# Minibinder design review: leucine-responsive regulatory protein

The target is the leucine-responsive regulatory protein from the Terrabacteria group.

Target sequence: MASIELDKKDRKILGILQRRGNIPNNELAELVNLSPSTCLRRVRRLEELGVIRGYVALLDAEKVGRSLCVFVRVKLDHKSRADVERFEQEVLKYPEVTECHVVMGEDDFLLKIMVADLNDFQKFLLDHLTAIPGLSTVISSAVLRQVKSTTELLV

Starting binder: GKKRLIFGFEFSEAESIIINALKNGKLDVEKVKKKLEKLLEEDPDKPKTLVIKAPEEEIRKHLTEILKIFIELGEEYEEKYGRLPPLNLEIIIE

Here is the predicted structure of the unmutated complex.
Amino acid sequence: MASIELDKKDRKILGILQRRGNIPNNELAELVNLSPSTCLRRVRRLEELGVIRGYVALLDAEKVGRSLCVFVRVKLDHKSRADVERFEQEVLKYPEVTECHVVMGEDDFLLKIMVADLNDFQKFLLDHLTAIPGLSTVISSAVLRQVKSTTELLV
Amino acid sequence: GKKRLIFGFEFSEAESIIINALKNGKLDVEKVKKKLEKLLEEDPDKPKTLVIKAPEEEIRKHLTEILKIFIELGEEYEEKYGRLPPLNLEIIIE
């Protein structure tokens, strides 16, 4: 499907919603100079079109006890479609893995892992990740400082 | 083949330095610590990977302690030199 055309009001709505997803519709409508009914219709259309995928709470990882973020690169011994799919299915089981990407380059996967501390990380690594058949190399980079992390997309 | 666990920064040109980290079949954490310290002090600008081999049981027992040491040494290096350490730790599971 080609890109969806967004007008100026749609873009302003999306900008606000990306920062205040729980904003009351009447307040959103006022900010974008639309009637409440028109604003609601536009928001519902953006949801129906899939431009808005959903709404979630964003948590502070430290305050919920997930203070350690580790980026992990994984290399498989063999890169057949079956090997890749097996790894993907195993990773889906683990809530510690908040992101998993198939990447270009020497390594096959890039994972973002959120755990409480190094002890929990080493347990996840040894109990789960390295137990996946076909895994050869795991490169772990613990995050020292989070300089920027945002879900906001330029519209 | 054997699984490789690599921690730290990626340096495509890093020299691999292999040591025997076992004493009577057990992982000698103090030896690993001293070697990491030495590598950061003697040639602090040259990228290096310290490579050790250990049985899985010894890695489970000591990995958290080794990673704490590795991270702490990296923080000390950054404070002293104003940049991230050019050092990786590679553990090969026997």

All structures and effects on binding here are computational predictions, not measurements.

## Round 1: L to I at position 89

Changing the binder's L to I at position 89 leaves predicted binding about the same. This fourth-strand position makes no lasting contact with the target as either residue, and the starting design remains the baseline.

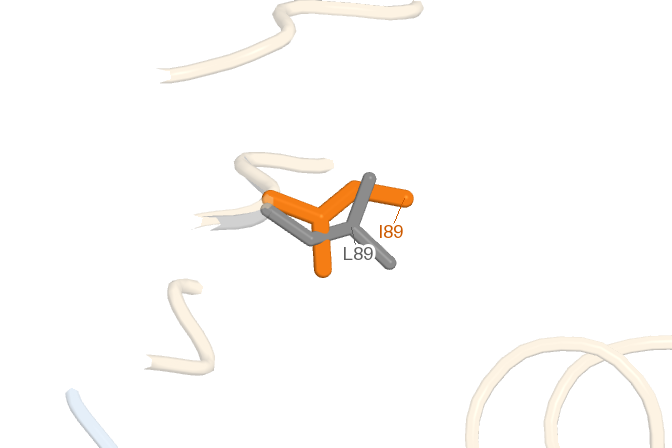
L to I at position 89, with the old side chain gray and the new one orange; target residues, otherwise blue, are too distant to appear. These views use one predicted model apiece and draw its polar contacts as dashes; the text goes by what most predictions agree on, which may be fewer bonds.

## Round 2: K to R at position 2, F to K at 7, E to D at 56

Computed binding drops sharply with these substitutions, and they are set aside. In the baseline, binder F7 rests against target L125 and S140, while binder K2 and E56 only graze the target. The variant cannot be placed reliably. Putting a charge beside a hydrophobic target residue makes position 7 the likeliest cause, though it is not tested alone.

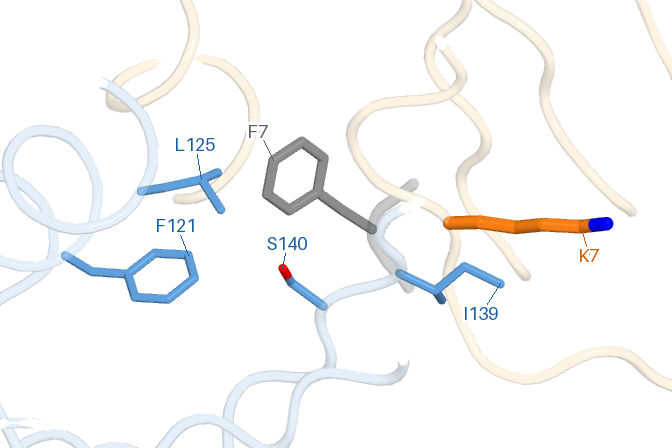
F to K at position 7, with target F121, L125, I139 and S140.

## Round 3: E to Y at position 10

Predicted binding is essentially unchanged by E to Y at position 10, so the baseline stands. The binder's loop glutamate forms a salt bridge with target R73 but also lies near the negatively charged target D107. Tyrosine engages neither, so losing an attraction may be offset by losing a repulsion.

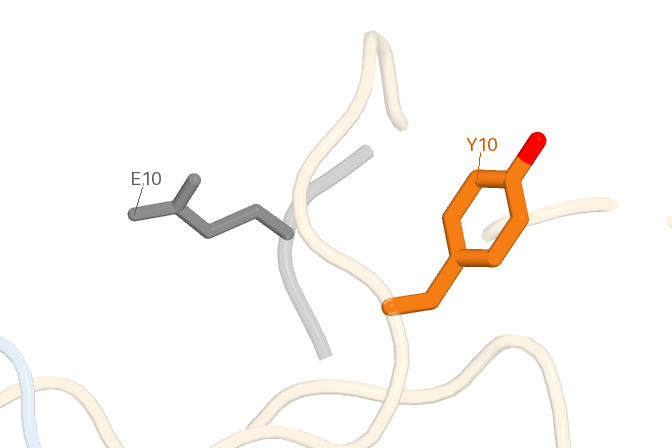
E to Y at position 10, with the old binder overlaid on the new pose and no target residue in range.

## Round 4: K to Q at position 2, G to N at 8, L to H at 63

This combination underperforms in silico and is dropped. Binder position 2 still only brushes target S136. Binder N8 keeps the backbone pairing with target S140 and hydrogen-bonds to S141. On the binder's second helix, H63 touches target L126 as well as Q122, and binder R60 gains a backbone hydrogen bond to Q122. These added contacts do not explain the decline, although histidine may be too polar for the leucine's place.

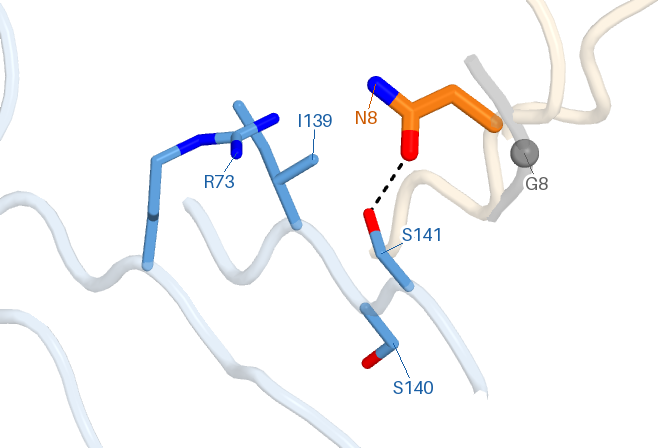
G to N at position 8, with target R73, I139, S140 and S141.

## Round 5: L to F at position 5, I to N at 59

The pair is predicted to diminish binding severely and is not kept. Baseline L5, on the binder's first strand, sits against target L125 and V138, while binder I59 meets target L126. No dependable pose emerges for the variant. Crowding by phenylalanine and loss of hydrophobic packing with asparagine are both plausible causes.

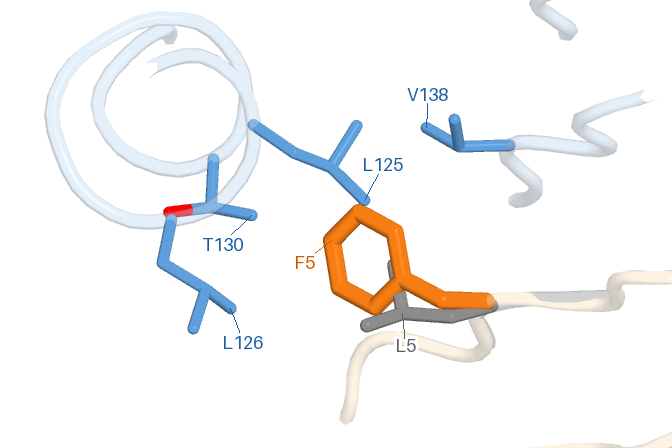
L to F at position 5, with target L125, L126, T130 and V138.

## Round 6: R to E at position 4

With R to E at position 4, computed binding goes down, and arginine stays. Both residues pair through their backbone with target S136 and V138 and lean on T137, but only arginine hydrogen-bonds to T137. The lost bond or the reversed charge could account for the cost.

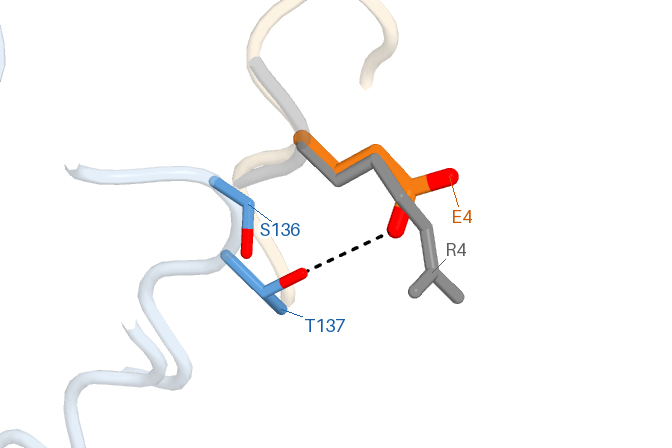
R to E at position 4, with target S136 and T137.

## Round 7: L to I at position 5, G to W at 8, L to F at 87

Predicted binding is greatly reduced, so the baseline holds. Binder G8 hydrogen-bonds through its backbone to target S140 and S141, and a bulky tryptophan might disrupt that pairing. However, the packing residue at binder position 5 also changes, as does L87, which has no stable target contact. Without a trustworthy pose or single substitutions, the cause stays open.

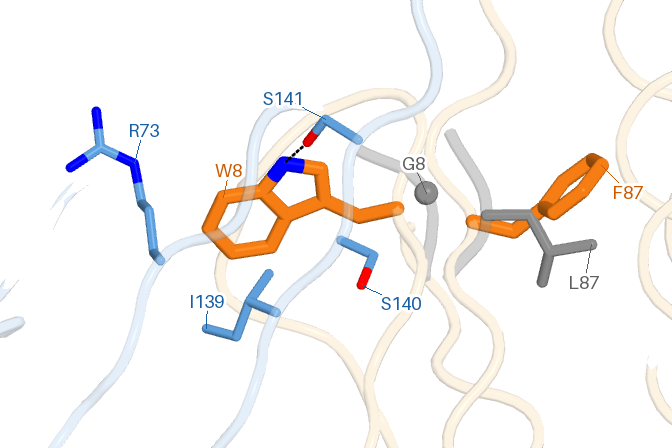
G to W at position 8 and L to F at position 87, with target R73, I139, S140 and S141.

## Round 8: I to Y at position 71, E to I at 75

Predicted binding is improved, and both substitutions enter the baseline. On the binder's second helix, Y71 keeps isoleucine's contact with target L118 and also reaches A142. Position 75 stays off the interface before and after. The ring's longer reach is a plausible source of the gain, though this round does not separate the two changes. Binder R4 loses its hydrogen bond to target T137, suggesting that this bond is dispensable.

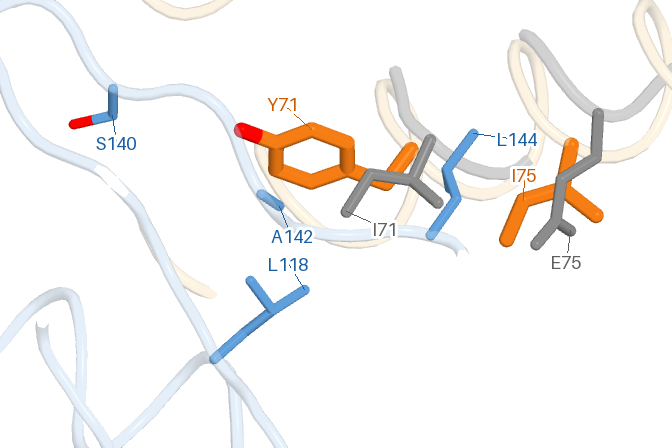
I to Y at position 71 and E to I at position 75, with target L118, S140, A142 and L144.

## Round 9: I to F at position 6, R to M at 60, L to F at 84

Computed binding falls steeply, and none of these is retained. In the baseline, binder I6 lies against target I139 and binder L84 against target L144. Binder R60 packs against target L126, hydrogen-bonds to its backbone and forms a salt bridge with D127. Methionine cannot reproduce those polar interactions, and the new rings may fit poorly, but the variant's pose is too uncertain to tell.

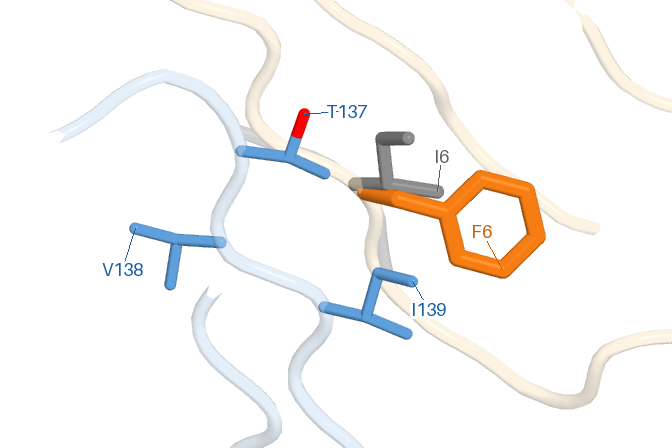
I to F at position 6, with target T137, V138 and I139.

## Round 10: I to V at position 59

I to V at position 59 makes no clear difference to predicted binding, and the baseline keeps isoleucine. Valine still contacts target L126, so a smaller branched hydrophobic side chain appears sufficient.

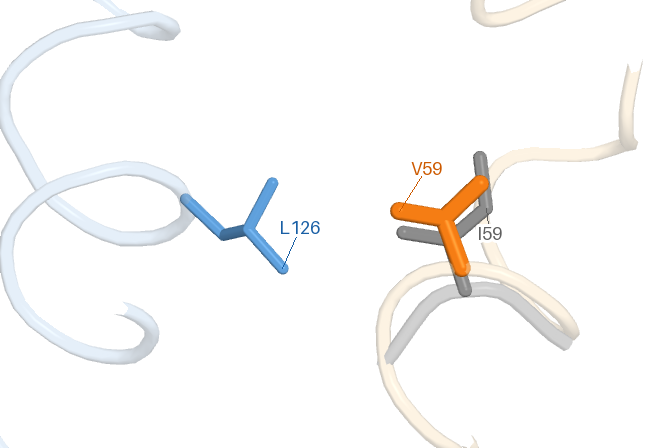
I to V at position 59, with target L126.

## Round 11: I to E at position 93

This substitution underperforms badly in silico and is discarded. Binder I93, on the fourth strand, only skims target L126, and glutamate makes no persistent contact. Binder K3 also loses its hydrogen bond to the backbone of target L135. These changes seem small for so large an effect, so the charge may be disturbing the binder's own packing.

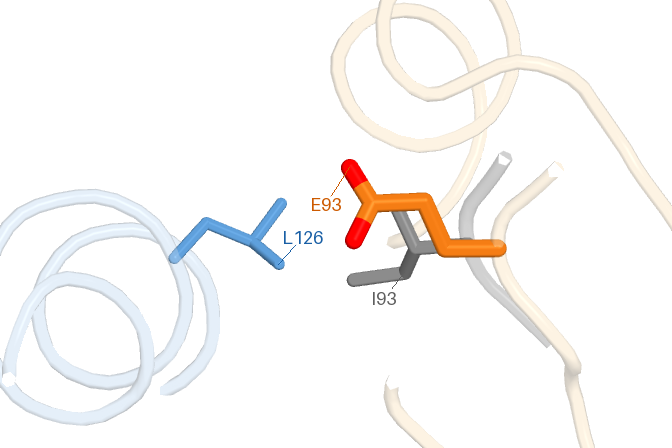
I to E at position 93, with target L126.

## Round 12: G to N at position 8

On its own, G to N at position 8 is predicted to boost binding, and it joins the baseline. By this stage binder G8 has only a marginal contact with target S140. Asparagine restores the backbone pairing there and hydrogen-bonds to target S141, which apparently outweighs binder F11 losing contact with target I139. The decline in round 4 therefore probably reflects the accompanying substitutions or the earlier baseline.

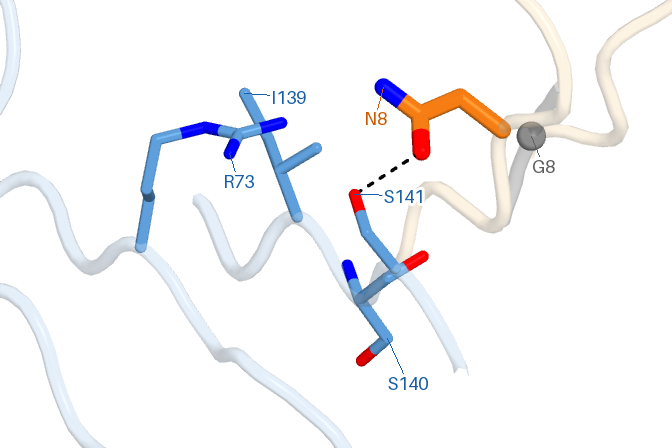
G to N at position 8, with target R73, I139, S140 and S141.

## Round 13: F to L at position 11, R to I at 60

Predicted binding is reduced, and the pair is left behind. Binder L11 lacks the phenylalanine's contact with target R73. Binder I60 only grazes target Q122 and L126, giving up arginine's hydrogen bond to the L126 backbone and its salt bridge with D127. Either loss could contribute.

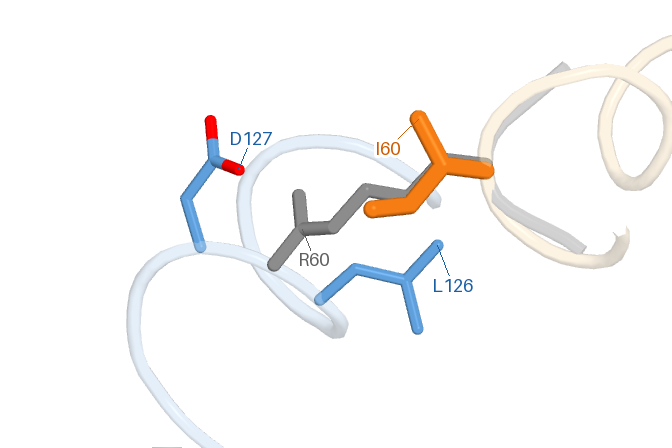
R to I at position 60, with target L126 and D127.

## Round 14: K to L at position 3, I to L at 6, L to F at 63

Together these lower computed binding by a wide margin, leaving the baseline in place. Binder L3 rests on target T130 and L135 but cannot make lysine's hydrogen bonds to their backbones. Binder L6 preserves the existing contacts, while F63 adds target L125 to Q122 and L126. Elsewhere, binder R4 and I59 lose their packing on target T137 and L126, respectively. A missing polar anchor or crowding by the ring may be responsible.

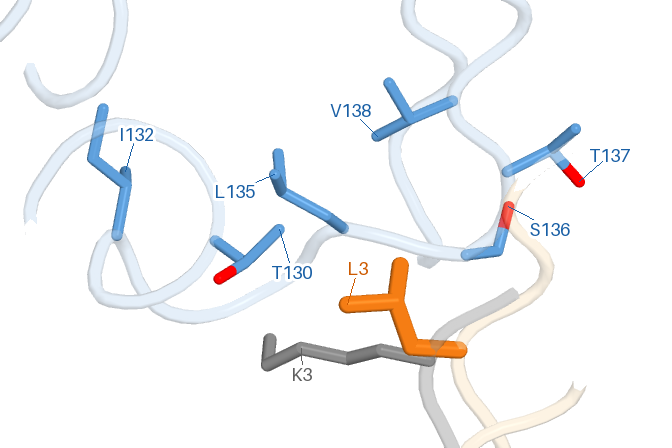
K to L at position 3, with target T130, I132 and L135 through V138.

## Round 15: L to I at position 5

Computed binding goes down with L to I at position 5, so leucine is retained. Leucine contacts target V138, whereas isoleucine meets target T130 instead. Both are hydrophobic, which suggests that shape matters here and that branching next to the backbone fits less well.

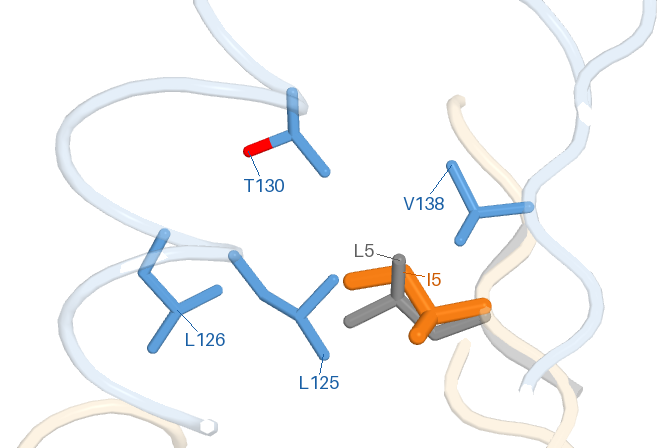
L to I at position 5, with target L125, L126, T130 and V138.

## Round 16: R to Y at position 4, Y to I at 71

The variant underperforms the baseline in silico and is not adopted. Binder Y4 makes the same contacts as arginine. Binder I71 keeps target L118 but loses A142, and binder L63 loses target L126. The result is consistent with a benefit from Y71, although removing the charge at position 4 may matter too.

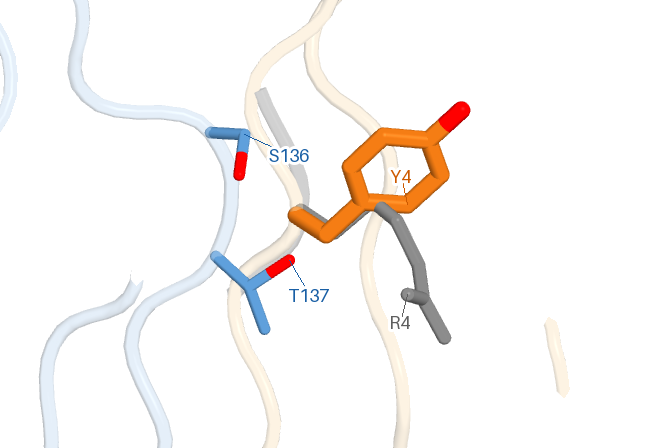
R to Y at position 4, with target S136 and T137.

## Round 17: F to Q at position 11, I to V at 59, P to K at 86

Computed binding goes up, and all three substitutions pass into the baseline. Binder Q11 gives up the contact with target R73, binder V59 stays against target L126, and loop position 86 has no steady partner as either residue. The contacts do not explain the gain. They do suggest that the R73 contact is expendable, pointing to position 60 as the likelier cause in round 13.

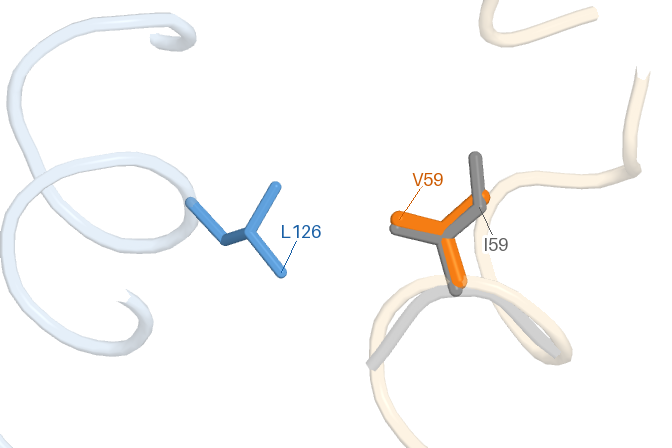
I to V at position 59, with target L126.

## Round 18: N to D at position 24

Predicted binding holds roughly level with N to D at position 24, and the baseline is unaltered. Neither residue in this binder loop engages the target consistently.

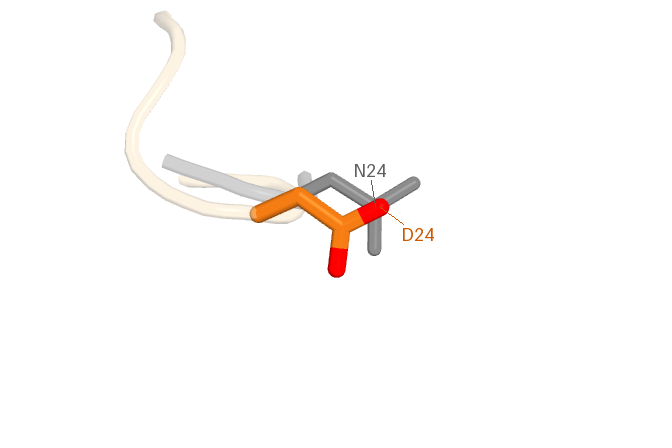
N to D at position 24, with no target residue near enough to show.

## The resulting design

The best design is the baseline from round 17, whose predicted binding far exceeds that of the start, with a confidently modelled interface. It carries G to N at position 8, F to Q at 11, I to V at 59, I to Y at 71, E to I at 75 and P to K at 86.

Final binder: GKKRLIFNFEQSEAESIIINALKNGKLDVEKVKKKLEKLLEEDPDKPKTLVIKAPEEEVRKHLTEILKIFYELGIEYEEKYGRLPKLNLEIIIE

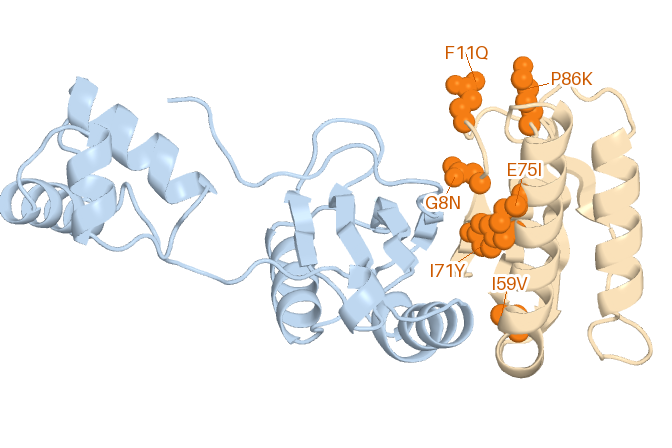
The final complex, with the target pale blue, the binder pale orange and side chains that differ from the start as orange spheres.

## What the target wants from a binder

The predictions favor a first strand that pairs its backbone with target S136, V138 and S140. At its ends, binder K3 hydrogen-bonds to the backbones of target T130 and L135, and binder N8 to target S141. Between them, binder R4 lies on target T137, while binder L5, I6 and F7 supply hydrophobic packing. Single substitutions support arginine over glutamate at position 4, leucine over isoleucine at 5 and asparagine over glycine at 8.

On the second helix, they favor aliphatic residues at positions 59 and 63 against target L126, arginine at 60 to pair with target D127, and tyrosine at 71 to span target L118 and A142. Valine and isoleucine both serve at 59, while the other preferences rest on combined substitutions.

Avoid charge in place of binder F7 or I93, even though the latter hardly meets the target. Be wary of aromatic residues at binder positions 5, 6, 8, 63 and 84: each appears in a combination with much weaker predicted binding, though none is tested alone.